The binder covered a surface of the p-cumate 2,3-dioxygenase beta subunit from Bradyrhizobium formed by a largely hydrophobic strand, an adjoining loop rich in polar residues, and a segment near the C-terminus. No experimental measurements were used; all structures and binding effects were computational predictions.

Target sequence: MSTASLRSEIEDFLYREASLLDGWQLDEWLGLFAPDTFYGVPSPDAPDSNSDRSLYLIADDQTRLADRVTQLLGKEVWAERPRSRTRRMITNVVPNETANGDIEVWSNFALYRTRLDKIGVFFGRHNHLLQRVKGGFSIRRRLSVLDLESLQSVGKISFIL

Starting 66-residue minibinder: NDSRKLYRYTLYIRYLEDGKIEKKEKVEFYARSPESDELVERATKEILKILGIDPKDVISVKVRLD

Folding the sequences together gives this model.
Amino acid sequence: MSTASLRSEIEDFLYREASLLDGWQLDEWLGLFAPDTFYGVPSPDAPDSNSDRSLYLIADDQTRLADRVTQLLGKEVWAERPRSRTRRMITNVVPNETANGDIEVWSNFALYRTRLDKIGVFFGRHNHLLQRVKGGFSIRRRLSVLDLESLQSVGKISFIL
Amino acid sequence: NDSRKLYRYTLYIRYLEDGKIEKKEKVEFYARSPESDELVERATKEILKILGIDPKDVISVKVRLD
């Protein structure tokens, strides 16, 4: 498969993921994740993912991620009632095949969020580790690396990045 | 696999907003290491920066392993 064909296939996957998240289709989004997945939002000042010294603002295995989805879809999370309206823009997609056949993908993201007349912009990079499966890809790792030093101006992260 | 274990902590911060008004924040964070003075100090510095809290305005910080 050519590099351009691989990038196009990966872009389609990332755009589908963004669409699911913007539509709050979190059950379907969760179905994209492998059983041994890791979902993380590292601290901006310590972006070394998977290090024993890494700090994370969010760090989930599959079980914790499923619990997070259940909580976000439930009525008990006042921080998302009403739900944030989000619009994700994914660009600069750079896939790289790893030795075991998985695909490591860096991409830029910009997430525009409105809630209760407040507008915020979250931006940075995603790192995905994708495994080919029947019908597409499965996520073995998803990191959201924010380019913001402080969340004071944009608000708390009460939604999926 | 113990090398993959994640510890969930809650950091409790009391601080002065604008030098006058006492505020409290409760922030969860995660690390792959057990509690130590180094971890708490490092997490505190990072979280204060993320929240935009000047260290001079901090009244107290406590950590809890969840």

Every change was made in the binder. Each variant was compared with the parent sequence, the best design up to that point, and replaced it only if predicted to bind better.

## E28I+R32M

Carrying E28I+R32M, the binder was predicted to be impaired in binding. Its Glu28 had only grazed target Leu57, and its Arg32 target Phe38, Asp52 and Ser54. The variant could not be placed reliably, and these marginal contacts did not explain the loss.

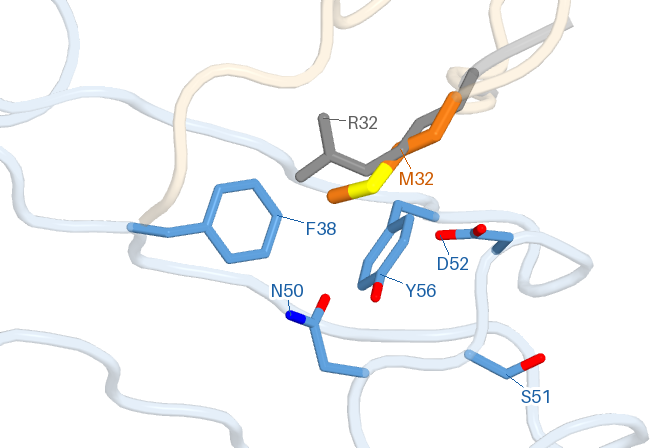
R32M near target Phe38, Asp52 and Tyr56, with the old side chain in gray, the new one in orange and target residues in blue. Only one of the repeated predictions is pictured each time, with dashes for its possible hydrogen bonds; a bond that most other predictions lack is treated as absent in the text.

## F29H+Y30R+R32K

In our computational screen, F29H+Y30R+R32K was predicted to weaken binding greatly. In the binder's second strand, Phe29 had rested on target Leu55, while Tyr30 hydrogen-bonded backbone to backbone with target Tyr56 and covered Tyr56 through Ala59. No dependable pose emerged, but polar replacements plausibly suited this hydrophobic strand poorly.

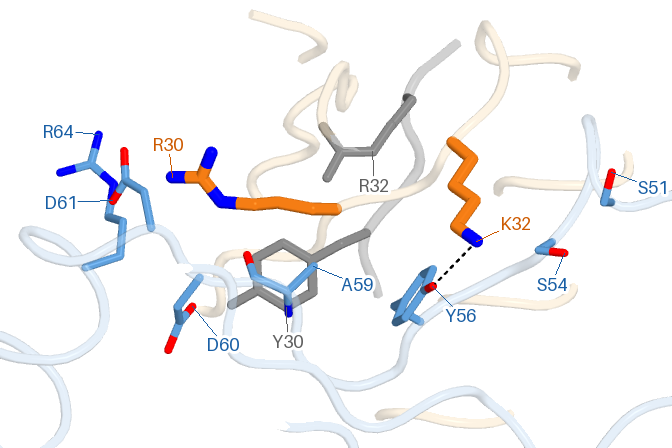
Y30R+R32K near target Ser54, Tyr56, Ala59 and Arg64.

## I50K

In the I50K variant, the predicted interaction was severely weakened. Ile50, in the binder's helix, had nestled against target Pro44, Leu57 and Leu151, with backbone hydrogen bonds to Ser150 and Leu151. The new pose was uncertain; burying a charge among these nonpolar residues was probably costly.

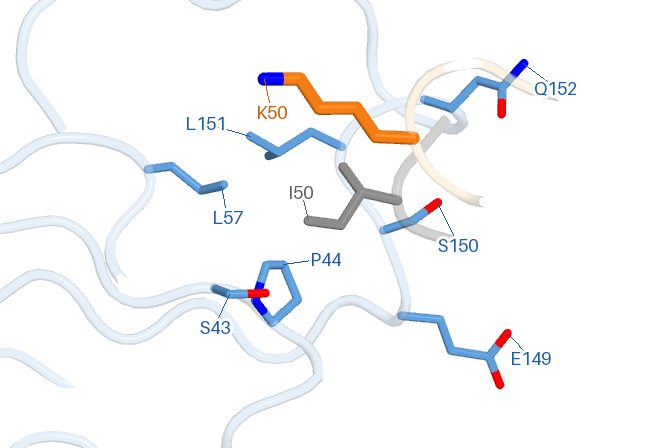
I50K near target Pro44, Leu57 and Leu151.

## E38L+E46M

Carrying E38L+E46M, the binder was essentially unchanged in predicted binding. Its helix lost salt bridges from Glu38 to target Arg53 and from Lys49 to target Asp45. Met46 gave up glutamate's hydrogen bond to target Ser43 but escaped the like charge of Asp45 and reached Leu57, perhaps offsetting the losses.

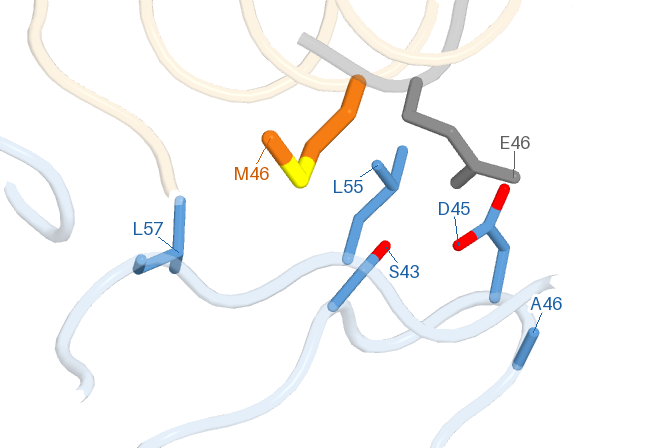
E46M near target Ser43, Asp45, Leu55 and Leu57.

## L39F

L39F was predicted to strengthen binding. Leu39 in the binder's helix had scarcely reached target Leu55, whereas the larger phenylalanine packed against it. This nonpolar contact apparently outweighed the loss of a salt bridge and a hydrogen bond to target Arg53. The variant became the parent sequence.

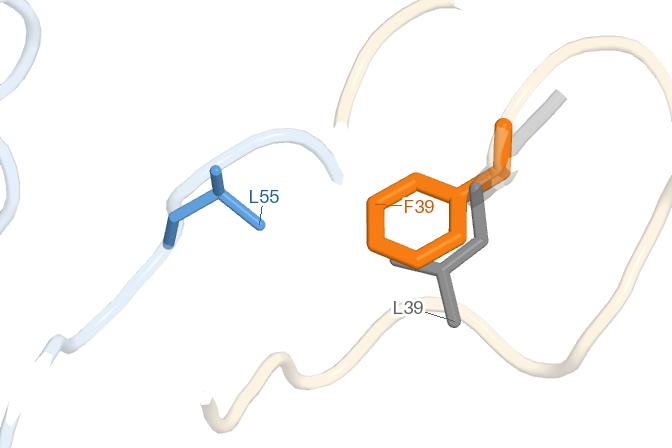
L39F beside target Leu55.

## N1S+R4Y

In the N1S+R4Y variant, the modelled interaction was much weaker. At the binder's N-terminus, Asn1 had made little contact, but Arg4 had formed a salt bridge with target Asp52 and a hydrogen bond to the Asn50 backbone. Losing the charge may have contributed, although no reliable pose was obtained.

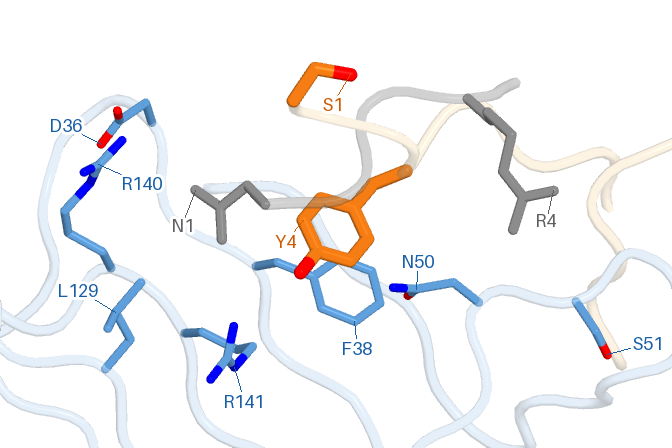
N1S+R4Y, laid onto the earlier design's pose, near target Asp36, Phe38 and Asn50.

## S33E+I50V

Carrying S33E+I50V, the binder showed improved predicted binding. Its loop residue Ser33 had only brushed target Asp52, whereas Glu33 lay against the oppositely charged Arg53. Val50 preserved isoleucine's packing on target Pro44 and Leu151 and the backbone bond to Leu151. The contributions were not separated, and both changes were carried forward.

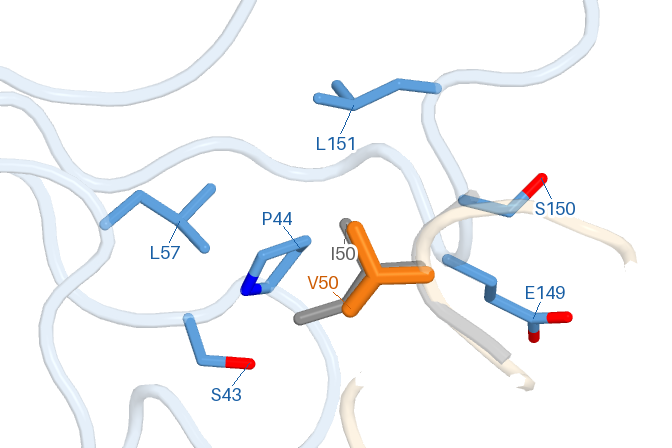
I50V near target Pro44, Leu57 and Leu151.

## L6F+Y30F

In our screen, L6F+Y30F was predicted to strengthen binding. Binder Leu6 had touched only target Ala59, while Phe6 also reached Phe38 and Tyr56. Binder Phe30 kept its packing and backbone pairing but lost the hydrogen bond that Tyr30 had acquired with target Arg64. Broader aromatic contact may have explained the gain, and both changes entered the parent sequence.

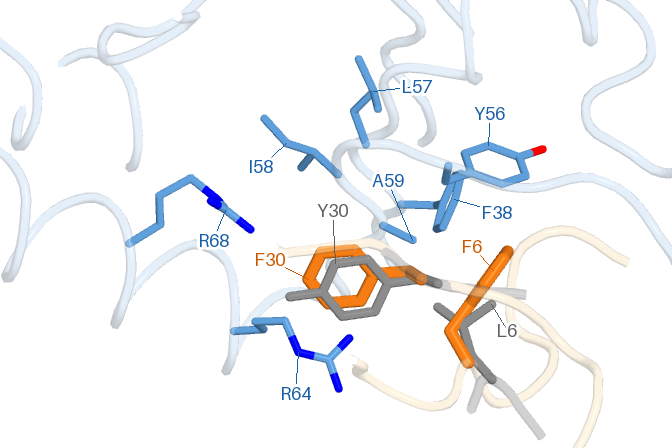
L6F+Y30F near target Phe38, Tyr56, Ala59 and Arg64.

## R4S+E25K+R32L

In the R4S+E25K+R32L variant, the predicted interaction was weakened. Two salt bridges disappeared, from binder Arg4 to target Asp52 and from binder Glu25 to target Lys156. Leu32 made closer contact with target Asp52 than arginine had, but offered no compensating charge.

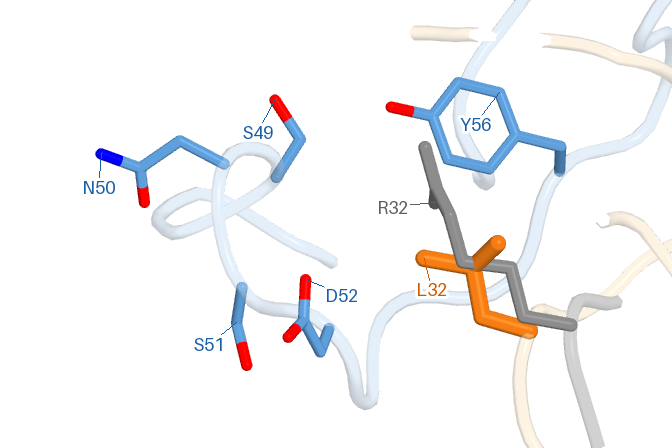
R32L near target Ser51, Asp52 and Tyr56.

## E28Y+F29L

Carrying E28Y+F29L, the binder was predicted to be severely impaired in binding. Its Glu28 had been peripheral to target Leu57, whereas Phe29 had packed on target Leu55. Leucine may have filled that space less well, but the pose was unreliable and either change could have been responsible.

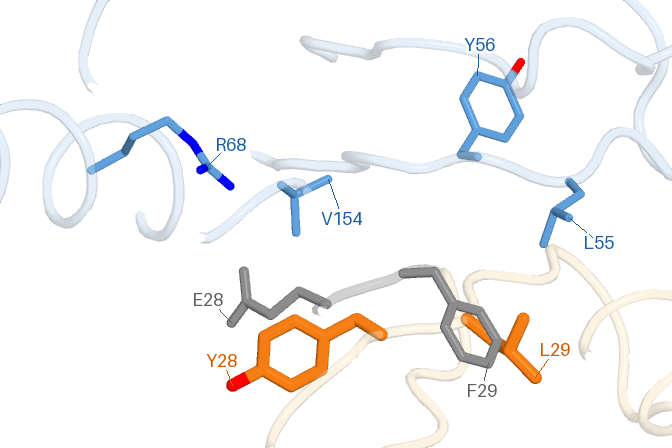
E28Y+F29L near target Leu55, Tyr56 and Arg68.

## D2N+F29Y+F30M

D2N+F29Y+F30M was predicted to weaken binding. Binder Asn2 lost aspartate's contact with target Phe38, while Tyr29 still met target Leu55. Met30 retained the strand contacts but no longer reached target Arg64, suggesting that a flexible chain covered this site less well than a ring.

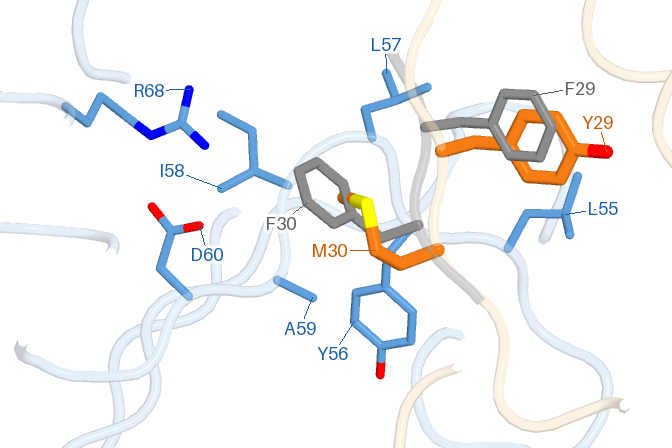
F29Y+F30M along target Leu55 through Ala59.

## R42E

In the R42E variant, the computed interaction was weakened. Arg42 in the binder's helix had sat near target Arg53, so reversing its charge might have seemed helpful. However, Glu42 found no stable partner, and binder Glu33 lost contact with Arg53. Another acid near binder Glu33 and Glu38 may have disturbed the local arrangement.

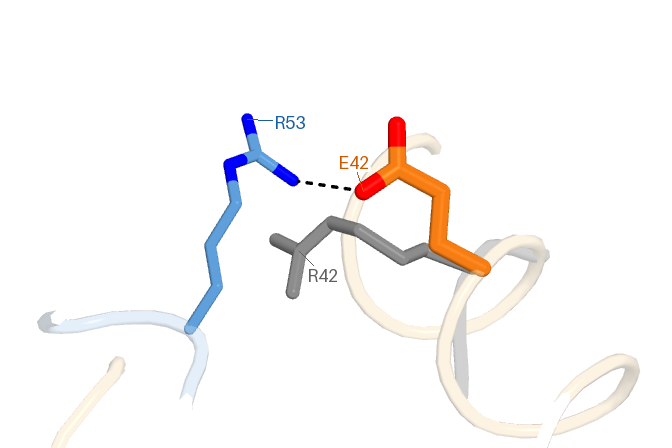
R42E near target Arg53.

## R4S+R32M+E46F

Carrying R4S+R32M+E46F, the binder was impaired in predicted binding. Its Phe46 spread over target Ser43, Asp45, Ala46 and Leu55, and Met32 met target Asp52. This added packing apparently failed to offset the lost polar bonds from Glu46 to target Ser43 and from Arg4 to target Asn50 and Asp52.

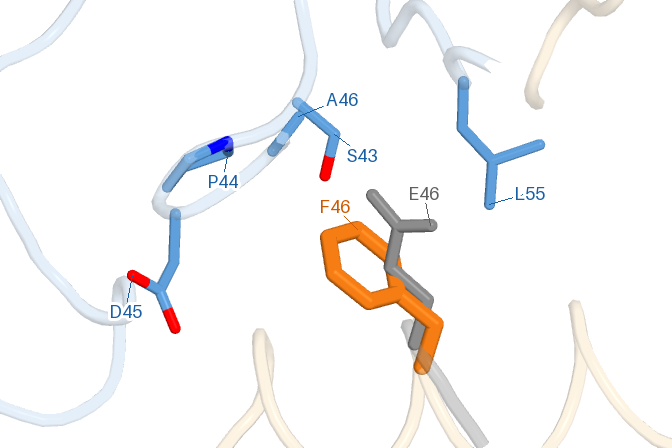
E46F near target Ser43, Asp45, Ala46 and Leu55.

## E33V+V50Q

In our screen, E33V+V50Q was predicted to weaken binding substantially. Binder Val33 gained a backbone hydrogen bond with target Asp52, but Phe39 left target Leu55. Binder Gln50 still hydrogen-bonded to the backbone of target Leu151 but no longer packed against that residue. As with lysine, a polar side chain seemed ill suited here.

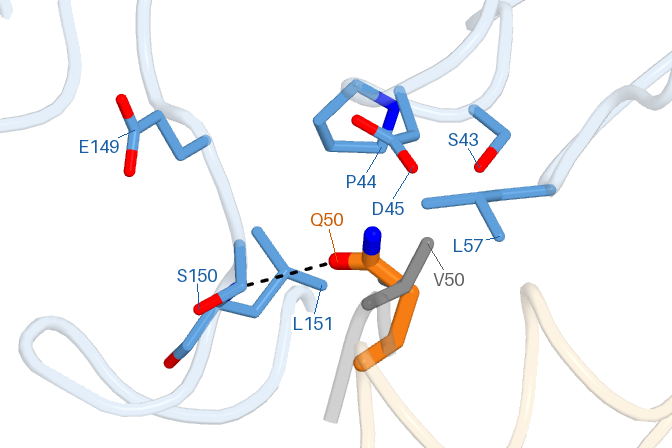
V50Q near target Pro44, Ser150 and Leu151.

## R32Q+L51A

In the R32Q+L51A variant, the predicted interaction was preserved. Binder positions 32 and 51 remained at the fringe, near target Asp52 and Gln152, respectively. The Arg4 salt bridge to target Asp52 disappeared without evident cost, and the parent sequence was retained.

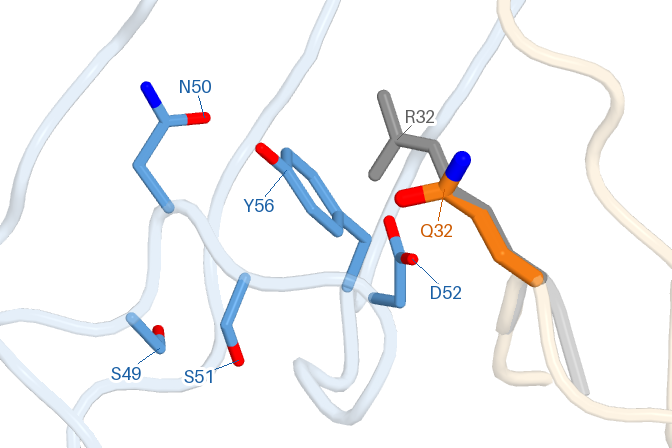
R32Q near target Ser51 and Asp52.

## D2E

Carrying D2E, the binder was about unchanged in predicted binding. Its Asp2 had lain against target Phe38, which the longer glutamate only skimmed, suggesting that this contact mattered little. The change was not adopted.

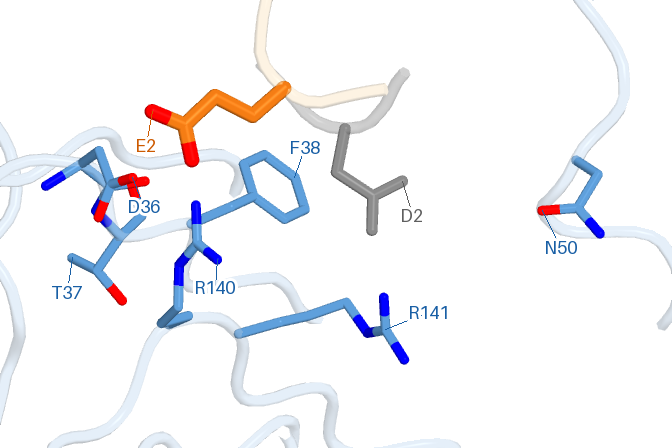
D2E near target Asp36, Thr37 and Phe38.

## R4A+E33S

R4A+E33S was predicted to weaken binding. Binder Ala4 lost arginine's bonds to target Asn50 and Asp52. Ser33 still touched target Arg53 and added a backbone bond to Asp52, but binder Glu38 lost its salt bridge to Arg53. Poorer charge pairing with this loop was a plausible cause.

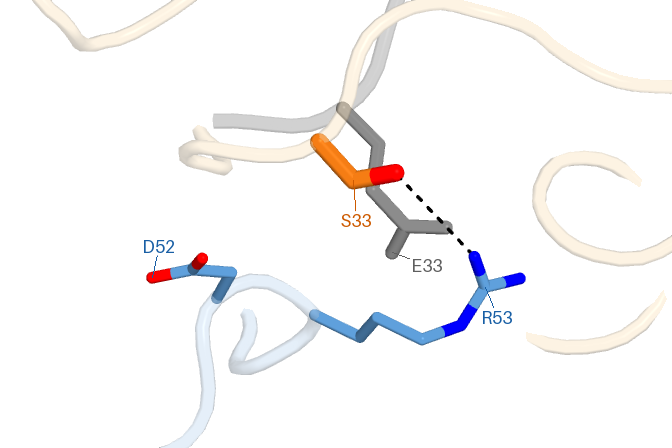
E33S near target Asp52 and Arg53.

## D2E+S3A+I47M

In the D2E+S3A+I47M variant, the predicted interaction was strengthened. Binder Glu2 stayed on target Phe38, and Ala3 settled against target Phe38, Asp60 and Asp61, where serine had made no lasting contact. Helical Met47 extended isoleucine's reach from target Leu55 to Leu57. The Arg4 salt bridge was lost, although binder Asn1 and Arg32 gained hydrogen bonds to the target backbone. Because D2E alone had been neutral, the packing added by the other changes probably mattered more. All three were retained.

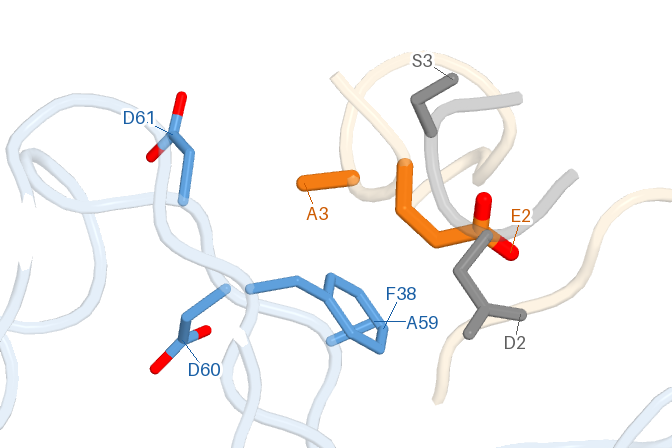
D2E+S3A, with the old binder laid onto the new pose, near target Phe38, Asp60 and Asp61.

## Final design and target preferences

The best design combined D2E+S3A+L6F+Y30F+S33E+L39F+I47M+I50V. It had a confidently modelled interface and was predicted to bind far better than the starting design.

Final sequence: NEARKFYRYTLYIRYLEDGKIEKKEKVEFFAREPESDEFVERATKEMLKVLGIDPKDVISVKVRLD

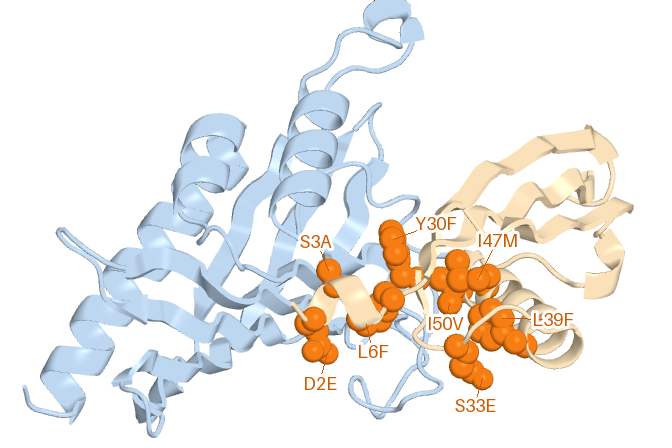
The final complex, with the target in pale blue, the binder in pale orange and side chains differing from the start as orange spheres.

The predictions favored nonpolar coverage of the target strand from Leu55 to Ala59. Binder Phe29, Phe39 and Met47 gathered around target Leu55, and an aromatic residue at position 30 lay along the strand, its backbone paired with target Tyr56. Binder Ala3 and Phe6 covered target Phe38, while position 50 favored a branched hydrophobic residue against target Pro44 and Leu151. Of the retained changes, only L39F had shown a predicted benefit on its own.

At the rim, the favored design paired binder Glu25 with target Lys156, Glu33 and Glu38 with target Arg53, and Lys49 with target Asp45. Every variant replacing binder Arg4 fared worse, although each carried other changes and its salt bridge was dispensable. The predictions argued against lysine or glutamine at binder position 50, glutamate at 42 and, less conclusively, replacing Phe29 or removing the ring at 30.